# Substitutions in a minibinder against a Lysinibacillus LXG protein

The target is an LXG domain-containing protein from Lysinibacillus, possibly a single domain of it.

Target sequence: MYSLSNFKLLVDKQAEIDTIHQNCDNLMQSTVTPKMDAEVNTLLDAINKKLTEQGFTITVTSTGLIAKYSESVINVDKHSKSLEECFFINLNSFAEDQVSIILDISDTMMPKISNNLDGYTEIIEQMTDTLKYAKSLEKACTEPKFIYRTQSNIVFHSAEEVVNYYFQ

Starting minibinder: DEIDELRERLSSFKERMDELKDIYFSAAGDDNEQWKISRKMHDVKRERFDEVMDRLETADGDDQEVIFDLLLLVFQ

The predicted pose of the binder on its target:
Amino acid sequence: MYSLSNFKLLVDKQAEIDTIHQNCDNLMQSTVTPKMDAEVNTLLDAINKKLTEQGFTITVTSTGLIAKYSESVINVDKHSKSLEECFFINLNSFAEDQVSIILDISDTMMPKISNNLDGYTEIIEQMTDTLKYAKSLEKACTEPKFIYRTQSNIVFHSAEEVVNYYFQ
Amino acid sequence: DEIDELRERLSSFKERMDELKDIYFSAAGDDNEQWKISRKMHDVKRERFDEVMDRLETADGDDQEVIFDLLLLVFQ
């Protein structure tokens, strides 16, 4: 025998999650992506400033910059991943490393996903966790913060820290 | 019939959800990737939910009990 109250609760939870996901999609386009682009430019500008102060001649390219000092060449290229939460900067000829610029969601919880859900109670609990996660993600998209992460998983919170790590 | 056809489609859906769950757990340590997979799992569940609701709108009372039982498969 089915339970109308459990059915109604599933329908209501589904609709709440859909609304929050739509809000996140809107915020991703209107707020997160423009601010990520600004973070990319902040990092490239910081690299340019540091290398100029060290005597390099900078040529700005469509994908980054090339810095020359005598016969030495540093090639900094940006690559966009299709995921839009990541941006890679390759530091050729100097560090041969990549730095990812990533939306910081470390304060959010991932929903618990079970391999087995044996009834409405467990499904409702998982949807309730999903809703909590979706709301925390919506908040993070409203005031986005970014981290910088190296291939070895060293984490920085500013472009200045990245520049000091690579070019000190 | 139409309910048996729906049951078959929902059964094959479980295999797809199991694949997404495996990908989700293998992405442990990458919060942004886990977020994307979790979002995709929700979208796949929503597609099947809409399918079940469409059949519910056209079903008579006897079939409605069977269709309500199939809702559990969508949310597993």
């Amino acid at each position: 025998m089915y339970s109308l109250s459990n059915f109604k609760l599933l329908v209501d939870k589904q609709a709440e999650i859909d609304t929050i996901h739509q809000n996140c999609d809107n915020l991703m386009q209107s707020t997160v992506t423009p601010k990520m682009d600004a973070e990319v430019n902040t990092l490239l500008d910081a690299i340019n400033k540091k290398l100029t102060e060290q005597g390099f001649t900078i040529t700005v390219t469509s994908t980054g910059l090339i810095a020359k000092y005598s016969e030495s060449v540093i090639n900094v290229d940006k690559h966009s991943k299709s995921l839009e939460e990541c941006f890679f900067i390759n530091l050729n000829s100097f560090a041969e490393d990549q730095v990812s610029i990533i939306l910081d969601i470390s304060d959010t919880m991932m929903p618990k996903i079970s391999n087995n859900l044996d009834g409405y109670t467990e499904i409702i609990e998982q949807m309730t966790d999903t809703l909590k996660y979706a709301k925390s993600l919506e908040k993070a998209c409203t005031e986005p913060k970014f981290i910088y992460r190296t291939q070895s998983n060293i984490v920085f919170h500013s472009a200045e820290e990245v520049v000091n790590y690579y070019f000190q | 019939d139409e309910i048996d056809e729906l049951r078959e489609r929902l059964s094959s859906f479980k295999e797809r959800m199991d694949e997404l769950k495996d990908i989700y757990f293998s992405a442990a340590g990458d919060d942004n990737e886990q977020w994307k997979i979790s979002r995709k799992m929700h979208d796949v569940k929503r597609e099947r939910f809409d399918e079940v609701m469409d059949r519910l709108e056209t079903a008579d009372g006897d079939d409605q009990e069977v269709i309500f039982d199939l809702l559990l498969l969508v949310f597993q």

Every structure and every effect on binding described here was computed, and none was measured in an experiment.

1. The first mutant combined Tyr24Trp in the binder's first helix with Asn32Asp in its second, and predicted binding was reduced. Neither the starting design nor the mutant could be placed on the target with confidence, so there were no reliable contacts to explain the difference. The starting design was kept.

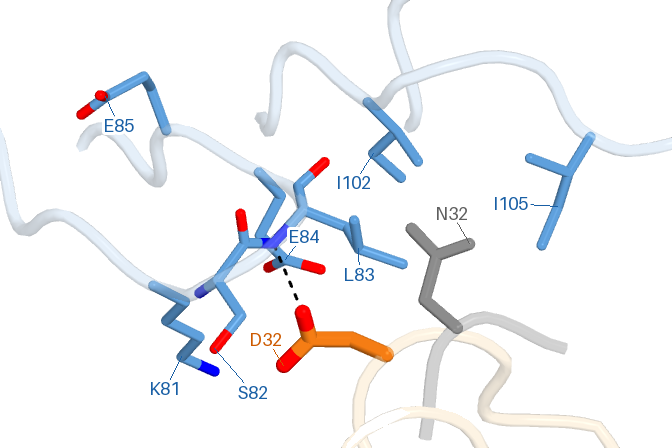
Asn32Asp near the target's Leu83, Ile102 and Ile105, with the old side chain in gray, the new one in orange and target residues in blue. Here and below, any dashes link polar atoms that lie close in one sampled model; some don't hold up in repeat predictions, and the text doesn't count them.

2. With Asp31Asn and His42Tyr, both in the second helix, the modelled interaction got stronger. The binder now had a well-defined position, with Asn31 resting against the target's Ile105 and Met110. Tyr42 lay against the target's Ile17, Asp18 and His21 and formed a hydrogen bond to Asp18. Removing a charge beside hydrophobic residues may have helped, as may tyrosine's pairing of a broad ring with a hydroxyl, but the two effects could not be separated. This became the best design so far.

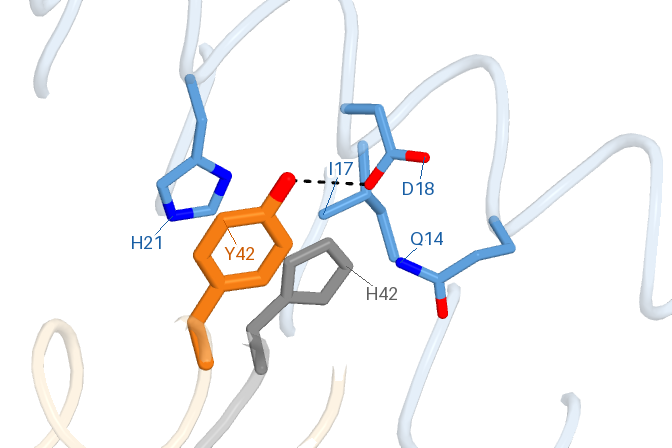
His42Tyr with the target's Gln14, Ile17, Asp18 and His21.

3. Trp35Ala and Asp50His, also in the second helix, were together predicted to diminish binding sharply. Trp35 had touched the target's Leu83, Ile105, Tyr133 and Leu137 and made a hydrogen bond to Tyr133, whereas Asp50 had no consistent partner. The mutant could no longer be placed reliably. Replacing a large indole ring with a methyl group seemed the likelier cause, and the pair was dropped.

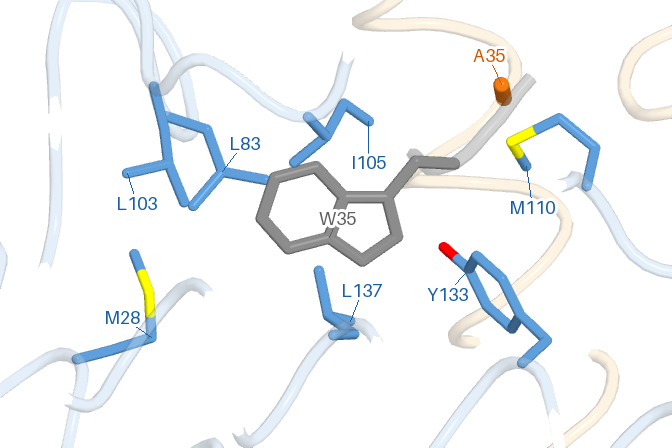
Trp35Ala, overlaid on the earlier design's pose, with the target's Leu83, Ile105, Tyr133 and Leu137.

4. Asp30Arg, in the loop between the first two helices, made the modelled interaction much weaker. Asp30 had formed a salt bridge with the target's Arg149. Reversing the charge would replace that attraction with repulsion, which probably explains why the binding position became uncertain. Asp30 stayed.

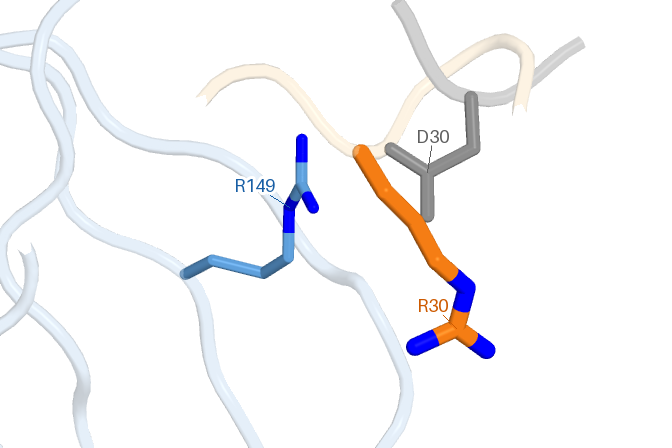
Asp30Arg with the target's Arg149.

5. Predicted binding fell steeply with Gly61Glu, at the start of the third helix. The mutant had no reliable placement, yet Gly61 had made no lasting contact with the target, so the contacts offered no explanation. Glycine can adopt backbone angles that other residues resist, and the binder may have needed that freedom here. The glycine was retained.

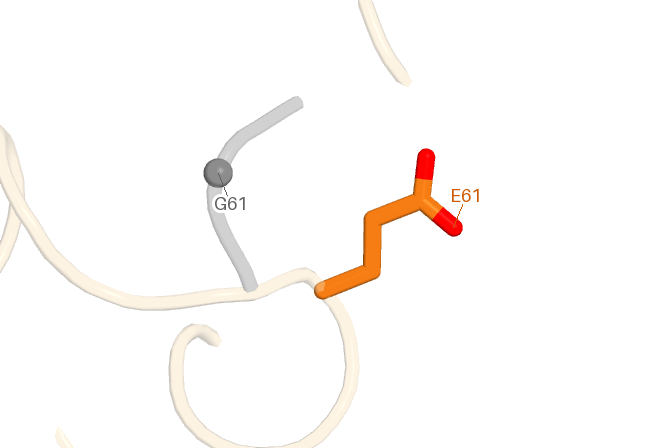
Gly61Glu overlaid on the earlier design's pose, with no target residue close enough to be drawn.

6. The next mutant carried Asp69Lys and Leu71Arg in the third helix, and its predicted binding was greatly reduced. Asp69 had touched and hydrogen-bonded to the target's Tyr2, while Leu71 had nestled against the target's Phe7 and Leu10. With both changed, the model no longer settled on an arrangement. Losing the hydrogen bond or pushing a charge into a greasy patch could each have been responsible. Neither substitution was kept.

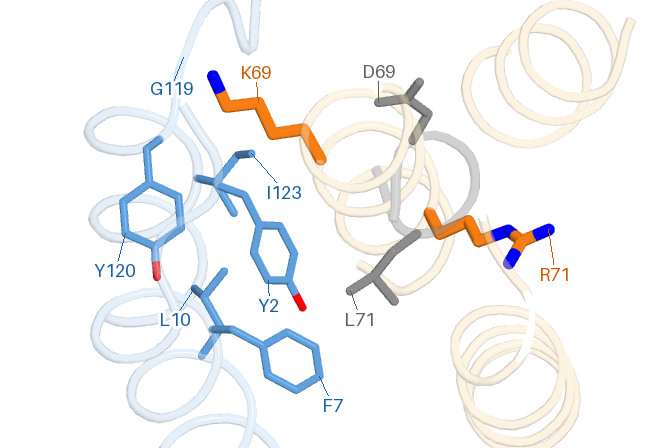
Asp69Lys and Leu71Arg with the target's Tyr2, Phe7, Leu10 and Tyr120.

7. Phe49Leu, in the second helix, was predicted to diminish binding severely. Phe49 had leaned on the target's Gln14, and the leucine version could not be positioned with confidence. That one contact hardly accounted for so large an effect, though the bigger, flatter ring may also have braced the binder's own helices. The phenylalanine remained.

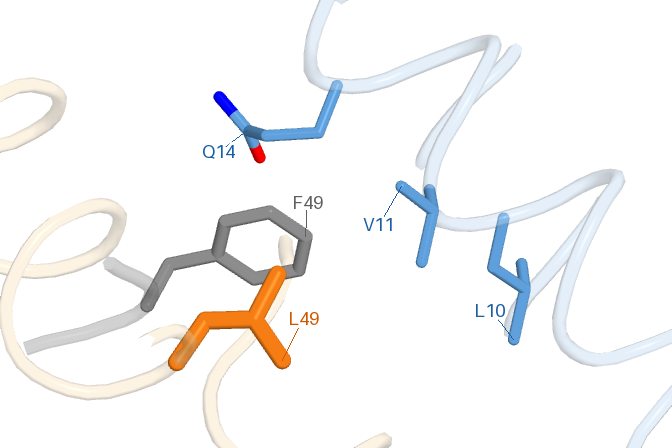
Phe49Leu with the target's Leu10, Val11 and Gln14.

8. Ser38Tyr, in the second helix, improved predicted binding. The small serine had only grazed the target's Tyr133, but tyrosine reached the target's His21, Pro111, Thr130 and Tyr133, apparently filling unused space. Nearby, the binder's Asn31 gained hydrogen bonds to the target backbone at Ile105 and Thr108, and its Gln34 met the target's Met110. The binder's Arg39 and Leu71 lost their packing against the target's His21 and Leu10, respectively. This mutant took over as the best design so far.

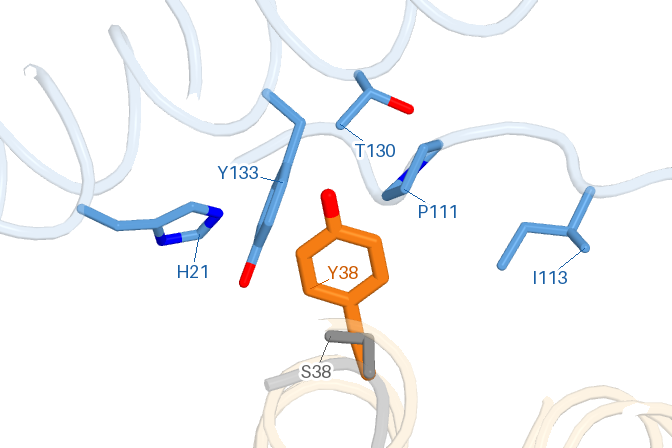
Ser38Tyr with the target's His21, Pro111, Ile113, Thr130 and Tyr133.

9. When Tyr38Phe was paired with Phe75Ile, near the end of the third helix, the modelled interaction became far weaker. Phe38 kept three of tyrosine's partners but exchanged the target's His21 for Ile113. Ile75 still touched the target's Leu10, Ile123 and Met127, losing only Gln14. These modest shifts did not clearly explain the drop. The missing hydroxyl at 38 may have mattered, as may isoleucine's branching close to the helix backbone. Both substitutions were discarded.

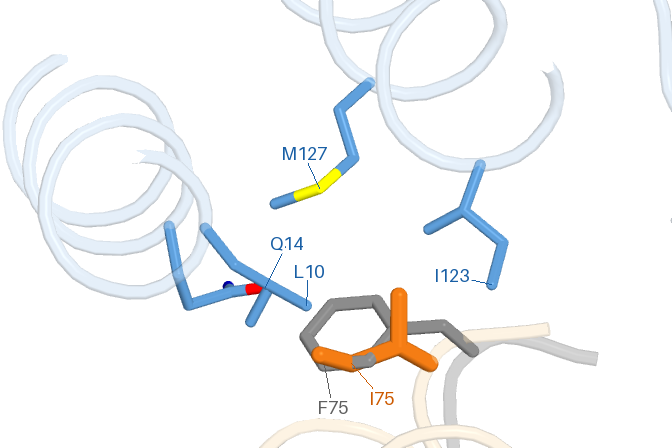
Phe75Ile with the target's Leu10, Gln14, Ile123 and Met127.

10. Phe75Met on its own left predicted binding essentially unchanged. Like isoleucine, methionine held on to the target's Leu10, Ile123 and Met127 and gave up Gln14. This suggested that position 75 did not need an aromatic ring, and that losing the Gln14 contact was not enough to explain the previous result. With no clear gain, Phe75 stayed in the best design so far.

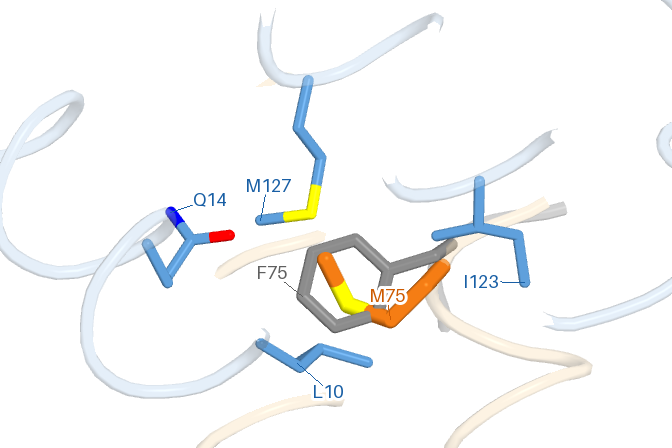
Phe75Met with the target's Leu10, Gln14, Ile123 and Met127.

11. Combining Tyr38Gln with Leu71Arg brought a large reduction in predicted binding. Tyr38 had spanned four target residues and Leu71 had touched the target's Phe7, but the mutant had no dependable binding position. Glutamine lacks tyrosine's broad ring, and arginine again put a charge at a hydrophobic site. Either could have done the damage, and the pair was set aside.

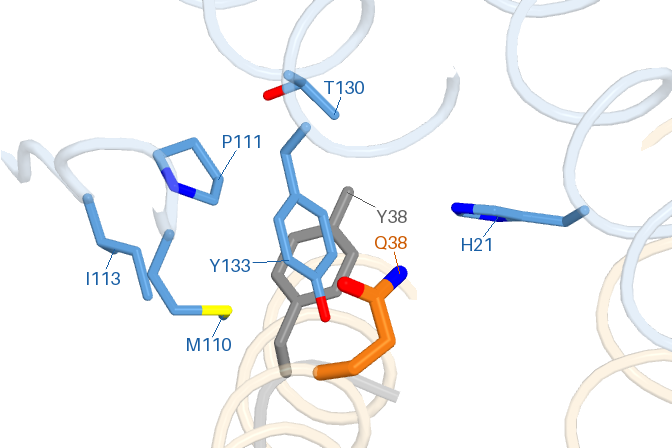
Tyr38Gln with the target's His21, Pro111, Thr130 and Tyr133.

12. Leu56Phe, late in the second helix, and Gln76Arg, at the C-terminus, were jointly predicted to boost binding. Leu56 had touched only the target's Phe7, while the larger phenylalanine also reached Tyr2, forming a small aromatic cluster. Arg76 preserved glutamine's hydrogen bond to the backbone of the target's Leu117 and added packing against that residue. The binder's Phe68 picked up the target's Met1, Asn6 and Tyr120, although its Leu71 and Leu72 lost touch with the target's Phe7 and Tyr120, respectively. Either substitution could have supplied the gain, and both were carried forward.

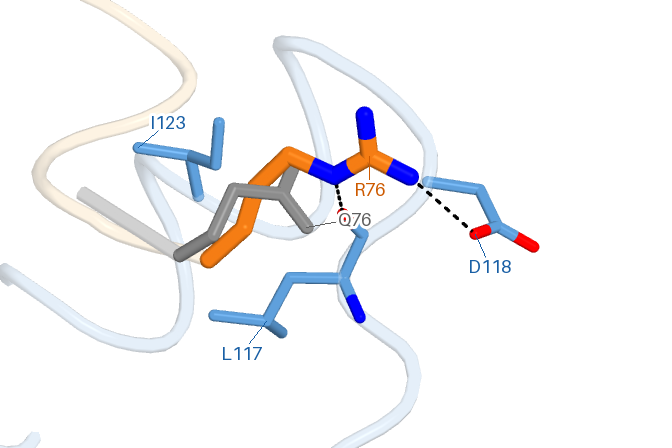
Gln76Arg with the target's Leu117, Asp118 and Ile123.

13. A triple mutant, with Arg39Lys, Asp50His and Phe75Leu, strengthened the modelled interaction. Lys39 did what arginine had done, touching the target's His21 and forming a salt bridge with its Asp25. His50 made a hydrogen bond to the target's Asp18, an acidic residue that the old aspartate would have tended to repel. Leu75 kept the target's Leu10, Ile123 and Met127 but not Gln14, and the binder's Leu72 regained the target's Tyr120. No single substitution could be credited, and all three entered the best design so far. The tolerance of His50 here also pointed to Trp35Ala as the problem in the third mutant.

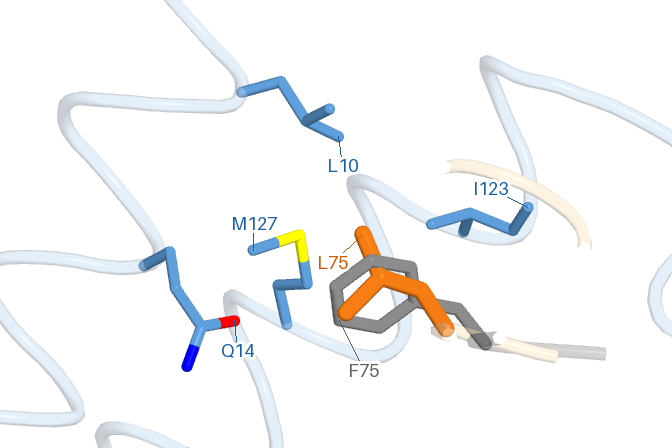
Phe75Leu with the target's Leu10, Gln14, Ile123 and Met127.

14. Asp60Pro, in the loop before the third helix, cut predicted binding substantially. Neither residue made steady contact with the target, but the interface shifted elsewhere. The binder's Tyr42, Phe68 and Leu75 lost packing against the target's Asp18, Asn6 and Met127, respectively, while its Tyr38 gained packing against Thr130. Proline's rigid backbone may have altered the turn and nudged the helices out of alignment. Asp60 was kept.

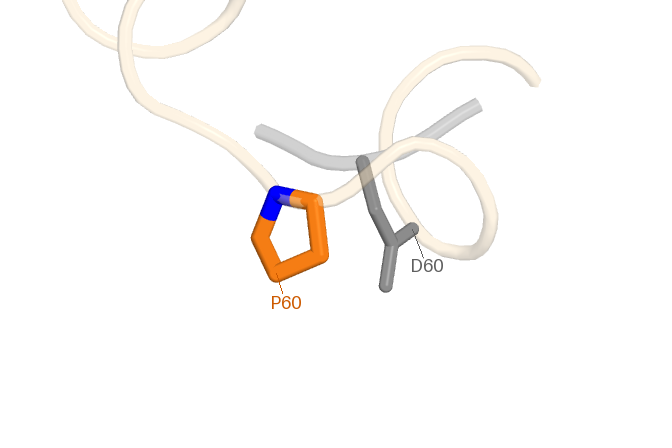
Asp60Pro, with no target residue near enough to be drawn.

15. With Phe25Asn, Trp35Ala and Leu75Lys, one in each helix, the modelled interaction was much weaker. Phe25 had covered the target's Ile113. Trp35 had sat among the target's Ile105, Met110, Pro111, Tyr133 and Leu137, with a hydrogen bond to the backbone of Met109, and Leu75 had occupied its hydrophobic patch. The mutant's placement was uncertain, plausibly because three nonpolar contact residues had become polar, tiny or charged at once. It was not taken further.

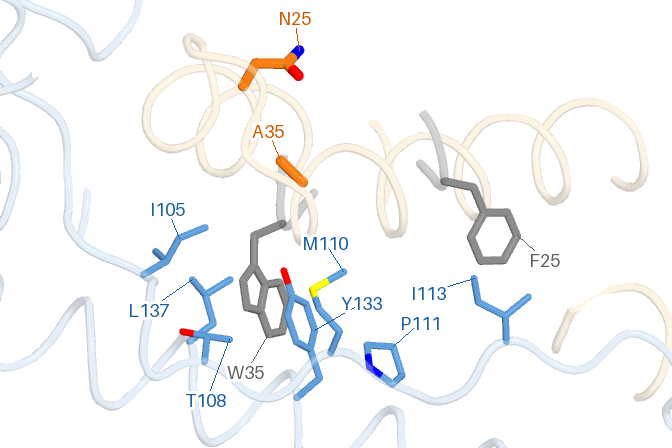
Trp35Ala and Phe25Asn with the target's Ile105, Met110, Pro111, Ile113, Tyr133 and Leu137.

16. Trp35Arg together with Lys39Asn was predicted to diminish binding heavily. The tryptophan's extensive packing and the lysine's salt bridge to the target's Asp25 gave way to a complex that could not be modelled reliably. Arginine is large, but its charge probably suited the mostly hydrophobic site poorly, and asparagine is neutral and cannot form a salt bridge. Their separate effects were unknown, and neither was adopted.

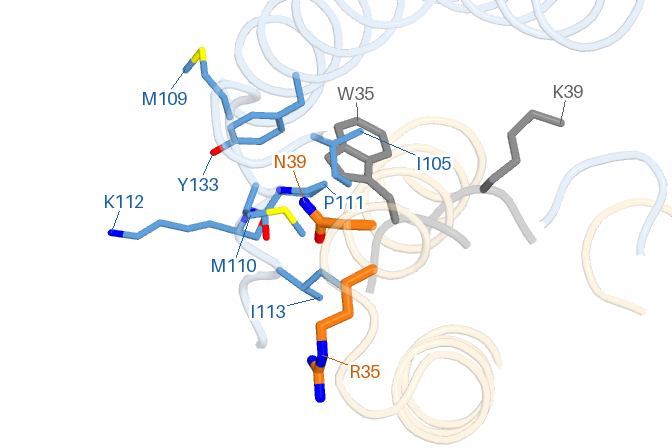
Trp35Arg and Lys39Asn, overlaid on the earlier design's pose, with the target's Ile105, Met109, Met110, Pro111 and Tyr133.

The best design overall was the thirteenth mutant, which carried Asp31Asn, Ser38Tyr, Arg39Lys, His42Tyr, Asp50His, Leu56Phe, Phe75Leu and Gln76Arg. Its interface was modelled with confidence, and its predicted binding was greatly improved over the start.

Final minibinder: DEIDELRERLSSFKERMDELKDIYFSAAGDNNEQWKIYKKMYDVKRERFHEVMDRFETADGDDQEVIFDLLLLVLR

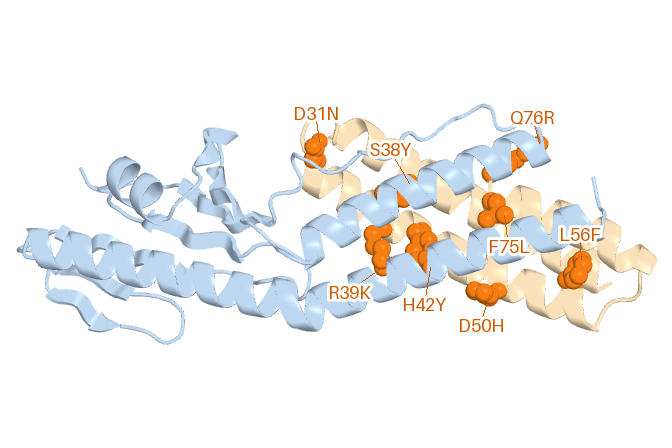
The final complex, with the target in pale blue, the binder in pale orange and side chains that differ from the start as orange spheres.

For this target, the predictions favored large aromatic side chains along the binder's second helix. Trp35 filled the site around the target's Ile105, Met110 and Tyr133. Tyr38 lay against the target's Pro111 and Ile113 and, in the final model, hydrogen-bonded to Thr130. Tyr42 covered the target's Ile17 and His21, and Phe49 met its Leu10 and Gln14. Further along, the binder's Phe56 and Phe68 gathered around the target's Tyr2 and Phe7. Binder position 75 accepted phenylalanine, methionine or leucine against the target's Leu10, Ile123 and Met127.

Around this packing, the models favored complementary polar groups on the binder: an acid at 30 for the target's Arg149, a base at 39 for its Asp25, and Tyr42, Arg46 and His50 for its Asp18. They argued against reversing the charge at 30, trading the ring at 49 for leucine, or putting proline at 60 or glutamate at 61, even though those last two positions made no steady contact with the target. Shrinking Trp35, replacing Tyr38 and placing charges at 35, 71 or 75 also looked unfavorable, although that evidence came only from mutants with several substitutions.